# Side-chain swaps in a nanobody against an ASCH domain protein

The target was an ASCH domain-containing protein from Bacillales.

Target sequence: MIHKMGLFEIPFNSIKLGRKIVEVRLYDEKRRKLNIGDKIEFVQIPDKNDAVTVKVTGLRNYNTFKEMYEDISPSDLDTVGESVEEMVENTYKIYTPEKEKEWGTLAISVKLEA

Starting nanobody (each chain numbered sequentially, not by an antibody scheme): QVQLVESGGGMVQPGGSLRLSCAASGFTISDYIMSWVRRAPGKGPEWVSVIFISGGSTSYADSVEGRFTISRDNAKNTLYLQMNSLKPEDTALYYCARDDIDDDRLEGYWGQGTQVTVSS

Every structure and binding outcome described here was computed, not measured.

Trial 1. I33W+S57D changed the binder's I33 in CDR1, which lay against target F8 and I94, and S57 in CDR2, which touched target K93. The pair left the predicted hold about as it was, so the starting design remained the incumbent. W33 kept the same partners and D57 formed a salt bridge with target K93, but contacts lost at target P46 and N49 may have offset any benefit.

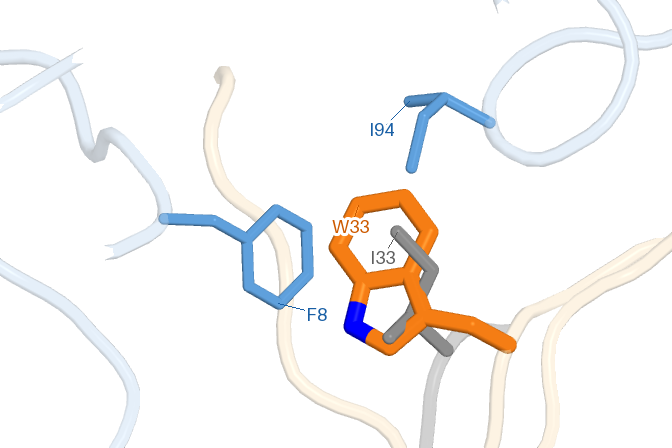
I33W beside target F8 and I94, with the old side chain in gray, the new one in orange and target residues in blue. These views use one predicted model apiece and draw its polar contacts as dashes; the text counts only contacts that most of the models share.

Trial 2. D31E+D99E lengthened two binder acids: D31 in CDR1, which had no steady partner, and D99 in CDR3, which rested on target F8. In this variant, predicted binding was stronger, and it became the incumbent. E31 only grazed target T96 and K99, and E99 made no lasting contact. Binder S54 and S57 gained hydrogen bonds to the target's Y92 backbone and K93, respectively, so the benefit may have been indirect.

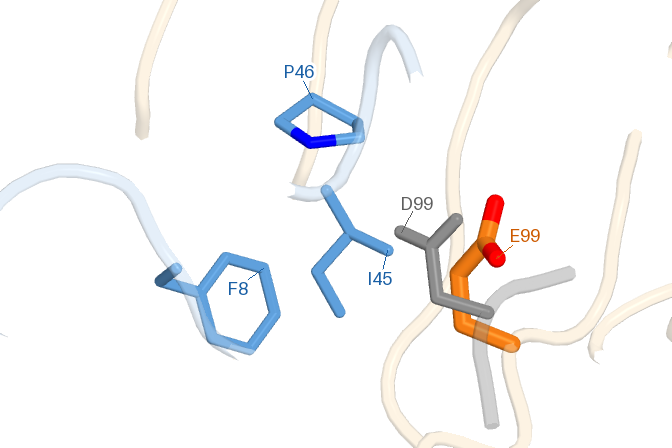
D99E with target F8, I45 and P46.

Trial 3. S57R+D104G replaced the serine hydrogen-bonded to target K93 and a CDR3 aspartate salt-bridged to target K30. Put simply, the binder was predicted to stick far less tightly, and both swaps were dropped. R57 put a positive charge beside target K93, G104 gave up the bridge, and binder L106 lost its contacts with target M5, G6 and K48. Either swap could have hurt the fit to this lysine-rich surface.

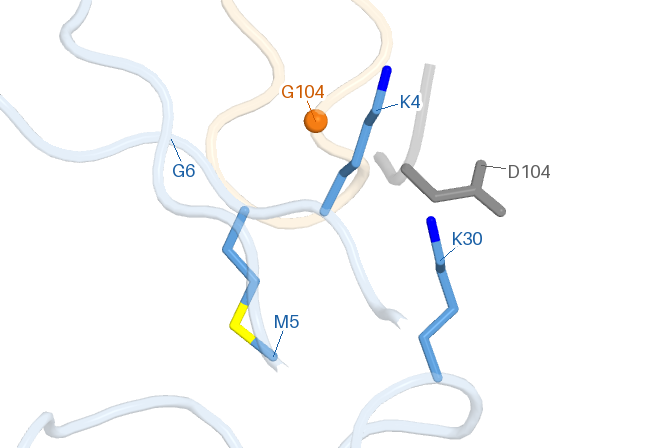
D104G with target K4, M5, G6 and K30.

Trial 4. I53L+E99I+L106P spanned CDR2 and CDR3. Binder I53 had touched target K93, I94 and T96, E99 had no steady partner, and L106 had covered target K4, M5, G6 and V43, with a backbone hydrogen bond to K48. The trio tightened the predicted hold and was carried forward. I99 settled against target F8 and P46, L53 preserved a backbone hydrogen bond with target K93, and P106 kept the packing but lost the K48 bond. A hydrophobic residue at 99 plausibly suited those nonpolar rings better than an acid, though no swap was tested alone.

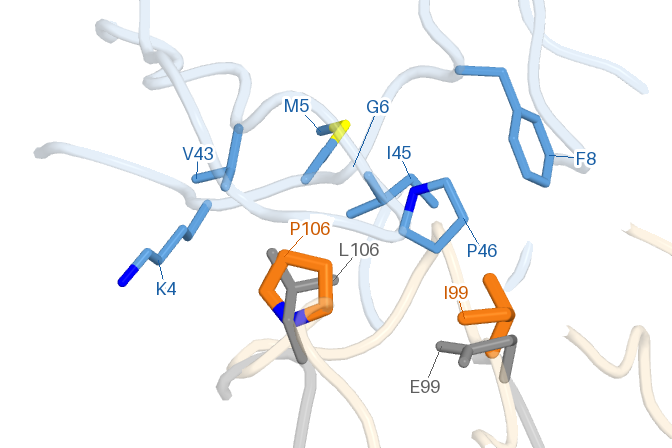
L106P and E99I with target K4, M5, G6, F8, V43, I45 and P46.

Trial 5. I99E+D104E+E107K altered CDR3, where I99 touched target F8 and P46, D104 paired with target K30, and E107 leaned on target K48. In this variant, modelled binding was weaker than in the incumbent, which stayed. E99 lost target F8, E104 traded the salt bridge for contact with target K4, and K107 found no steady partner. Any of these losses could have contributed.

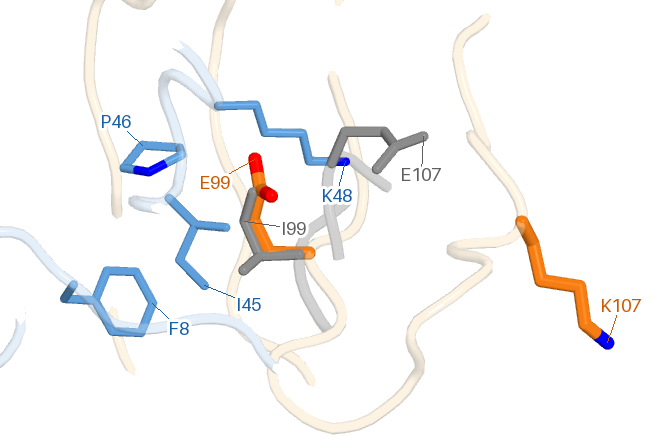
I99E and E107K with target F8, I45, P46 and K48.

Trial 6. D102Q+D104W removed two CDR3 charges. Binder D102 had formed a salt bridge with target R25 and hydrogen bonds with R31 and Y95, close to the target's acidic D28, while binder D104 had paired with target K30. The binder was predicted to stick less tightly, and the pair was set aside. Q102 made new hydrogen bonds to target L26 and D28, and W104 lay against target K4, V43 and K48. These gains, even with a new bridge from binder D103 to target R31, apparently did not repay the original charge pairs.

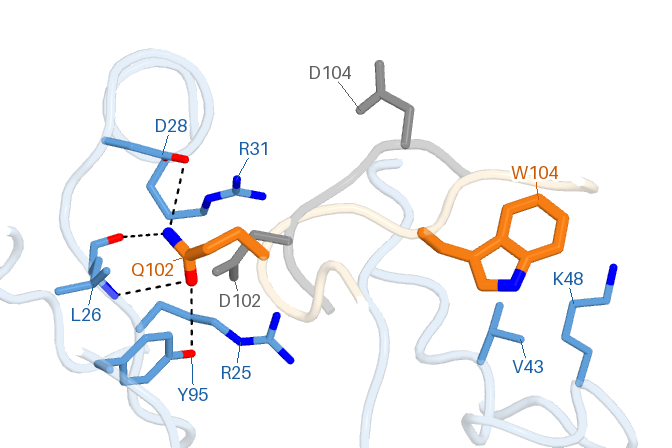
D102Q and D104W with target R25, L26, D28, R31, V43, K48 and Y95.

Trial 7. L53I+D102E made conservative changes to the leucine touching target I94 and the aspartate bridging to target R25. They left the predicted hold looser than the incumbent's and were not kept. I53 retained the backbone bond with target K93 but lost I94, and E102 bridged to target R31 instead of R25. Since charge was unchanged, side-chain shape or reach probably mattered.

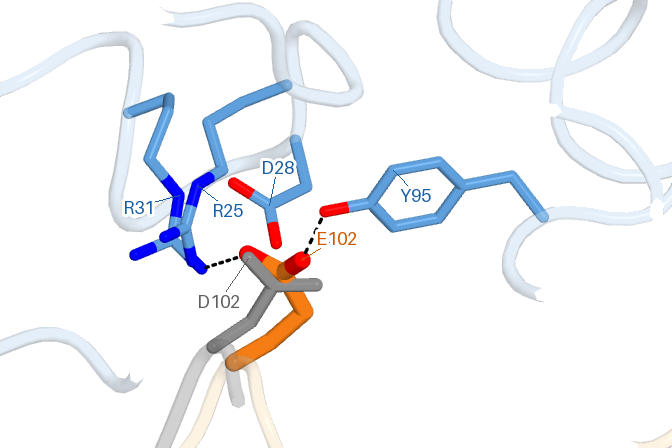
D102E with target R25, D28, R31 and Y95.

Trial 8. L53D+D104N replaced that same leucine, with its backbone bond to target K93, and the aspartate paired with target K30. In this variant, computed binding was weaker, so the incumbent stood. D53 lost both the backbone bond and the packing against target I94, while N104 merely brushed target K4 and K30. An acid was probably a poor neighbor for that isoleucine, and a neutral amide could not supply a salt bridge.

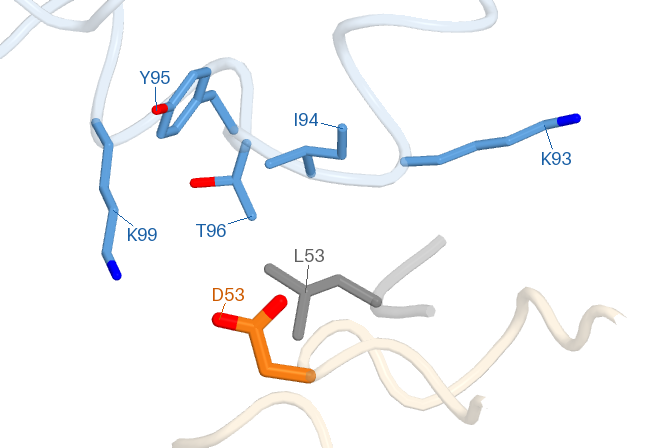
L53D with target K93, I94, Y95, T96 and K99.

Trial 9. S35F+F52D changed S35 in CDR1, which touched target P46, and F52 in CDR2, which nestled against target F8, K93 and I94. Put simply, the binder was expected to stick less tightly, and neither swap stayed. F35 reached target F8, but D52 only skimmed target K93. The new ring seemingly could not make up for the hydrophobic packing lost in CDR2.

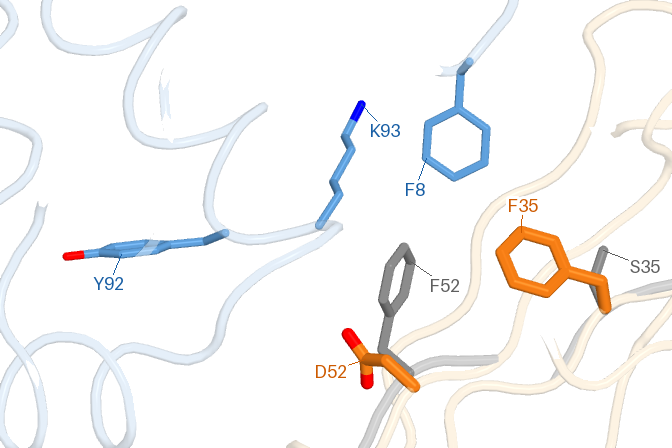
F52D and S35F with target F8, Y92 and K93, the old binder laid onto the new pose.

Trial 10. S35W+S54E replaced two binder serines, the first against target P46 and the second hydrogen-bonded to the backbone of target Y92. The pair loosened the predicted hold and was discarded. W35 touched target F8 and P46, but binder V50 lost its own contact with F8, and E54 did not keep the hydrogen bond. Crowding by tryptophan, the missing bond or both may have been responsible.

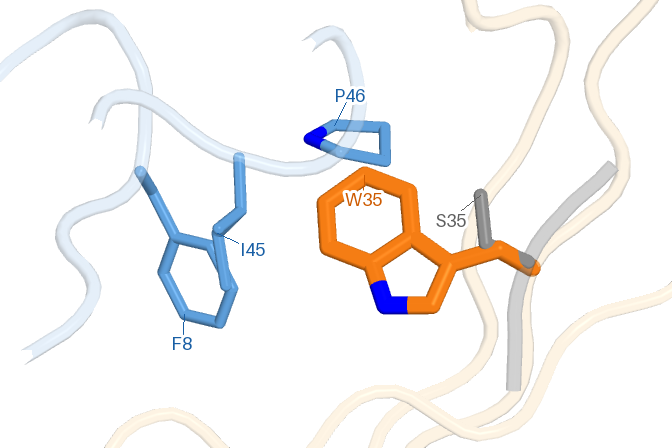
S35W with target F8, I45 and P46.

Trial 11. E107M changed only the CDR3 glutamate resting on target K48. In this variant, predicted binding was stronger, making it the new incumbent. M107 lay against target I45 and P46 and hydrogen-bonded through its backbone to K48, while binder P106 also reached target I45. A flexible, nonpolar side chain likely suited this patch well enough to outweigh the contacts that binder S35 and P45 lost.

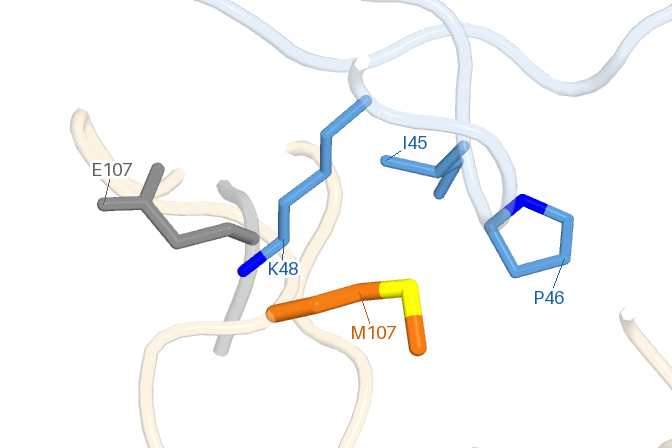
E107M with target I45, P46 and K48.

Trial 12. D104W+P106R replaced binder D104, which touched target K4 and bridged to K30, and binder P106, which sat on target G6 and I45. The binder was predicted to stick far less tightly, and the incumbent stayed. W104 spread over target K4, M5, V43 and K48 without the salt bridge, while R106 only grazed K48. Removing an acid and adding a base near several lysines probably compounded the loss of the proline's packing.

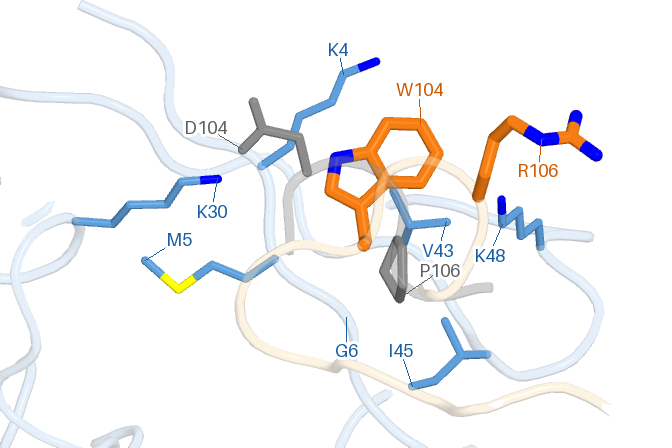
D104W and P106R with target K4, M5, G6, K30, V43, I45 and K48.

Trial 13. I99D+I101P exchanged two CDR3 isoleucines that both touched target F8, with I101 also contacting target G6, R25 and I94. The swaps left the modelled hold far looser and were dropped. D99 still touched target F8, and P101 was modelled with its backbone links to target G6 and R25 intact, but it lost F8 and I94. Binder P106 and M107 also lost target I45, pointing to poorer hydrophobic packing as the likely cause.

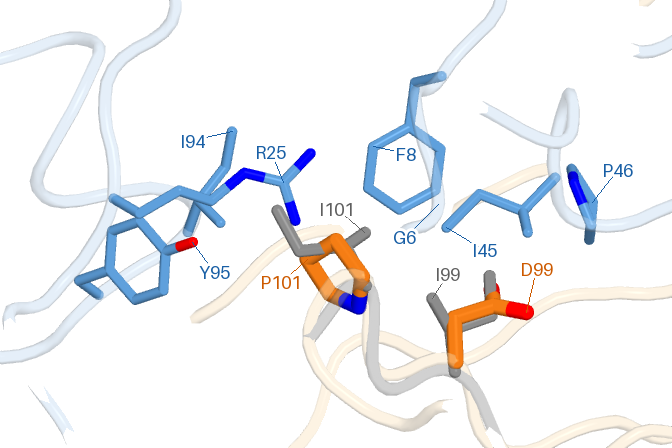
I101P and I99D with target G6, F8, R25, I45, P46, I94 and Y95.

Trial 14. I101N changed just the isoleucine lying among target G6, F8, R25 and I94. In this variant, computed binding was far weaker than in the incumbent, which remained. N101 preserved the backbone hydrogen bonds to target G6 and R25 but no longer packed against F8, R25 or I94. This single swap suggested that the backbone bonds were not enough without a substantial nonpolar side chain.

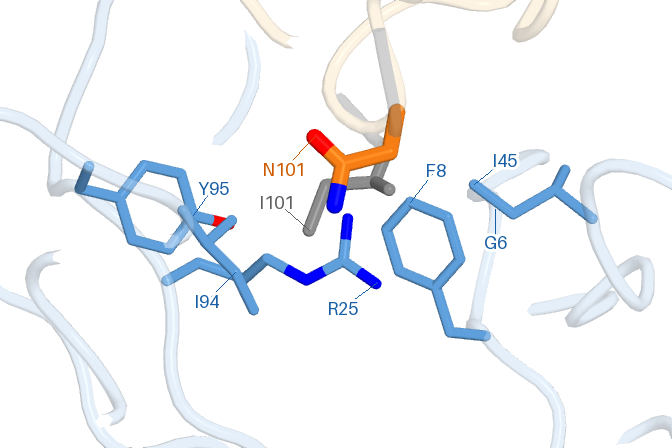
I101N with target G6, F8, R25, I45, I94 and Y95.

Trial 15. I29F+S57T altered I29 in CDR1, which had no steady target contact, and S57 in CDR2, which touched target K93. Put simply, the binder was predicted to stick more tightly, and it took over as incumbent. F29 stayed off the target and T57 still touched K93, so their own contacts did not explain the gain. A subtle loop shift may have helped, since binder E31 gained a salt bridge with target K99, and binder V50 and F52 picked up target P46 and I94, respectively.

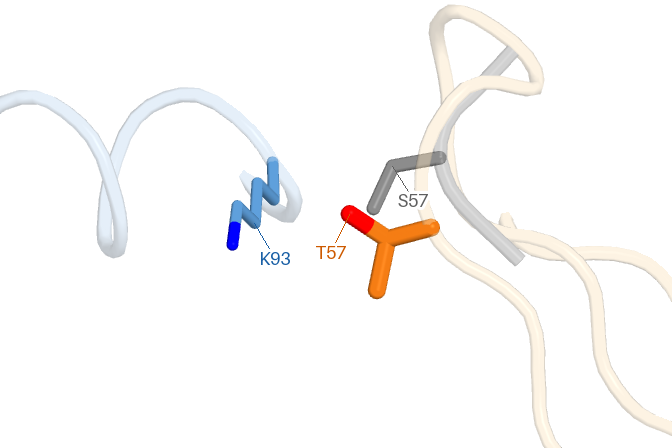
S57T with target K93.

Trial 16. L53V+D102N+D103S changed binder L53, which lay against target K93, I94 and Y95, binder D102, which bridged to target R25, and binder D103, which only skimmed the target. The trio left the predicted hold far looser and was not kept. V53 fell short of target Y95, N102 offered target R25 a hydrogen bond in place of the salt bridge, and S103 remained peripheral. Lost negative charge and reduced packing were both plausible causes.

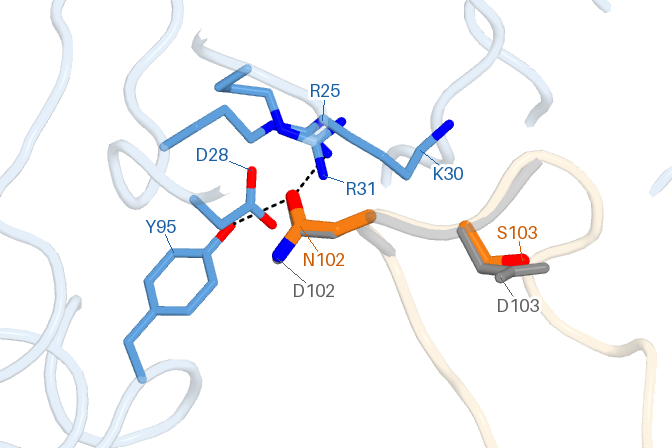
D102N and D103S with target R25, D28, K30, R31 and Y95.

The best design overall was the incumbent from trial 15, predicted to bind far more strongly than the start. It carried I29F+D31E+I53L+S57T+D99I+L106P+E107M.

Final sequence: QVQLVESGGGMVQPGGSLRLSCAASGFTFSEYIMSWVRRAPGKGPEWVSVIFLSGGTTSYADSVEGRFTISRDNAKNTLYLQMNSLKPEDTALYYCARIDIDDDRPMGYWGQGTQVTVSS

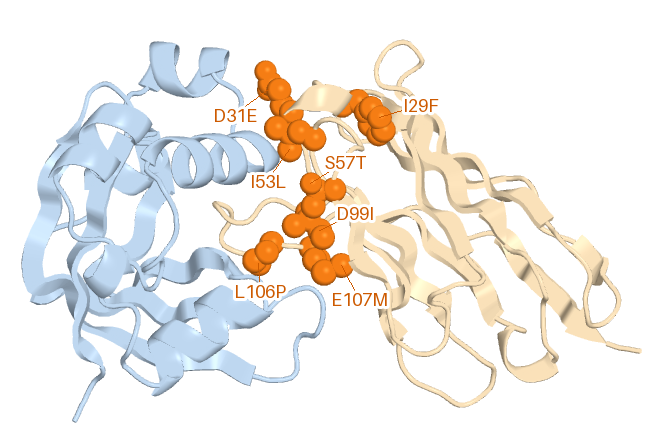
The final complex, with the target in pale blue, the binder in pale orange and side chains that differ from the start as orange spheres.

What did this target want from a binder? The predictions favored hydrophobic cover for target F8 and I94, supplied by binder I33, V50, F52, L53, I99 and, most clearly, I101. They also favored nonpolar residues against target I45 and P46, with M107 tested alone and P106 beside it. Backbone hydrogen bonds from binder positions 53, 101 and 107 accompanied this packing.

Around that core, the predictions favored aspartates at binder 102 and 104, facing target R25 and K30, and the best design added a glutamate at 31 near target K99. Small polar residues remained at binder 35, 54 and 57. The clearest thing to avoid was a polar side chain such as asparagine at 101. On the less direct evidence of combined swaps, the predictions also disfavored replacing either aspartate, even with glutamate, and placing acids at 52, 53, 54 or 99, bulky rings at 35, or positive charges at 57, 106 or 107.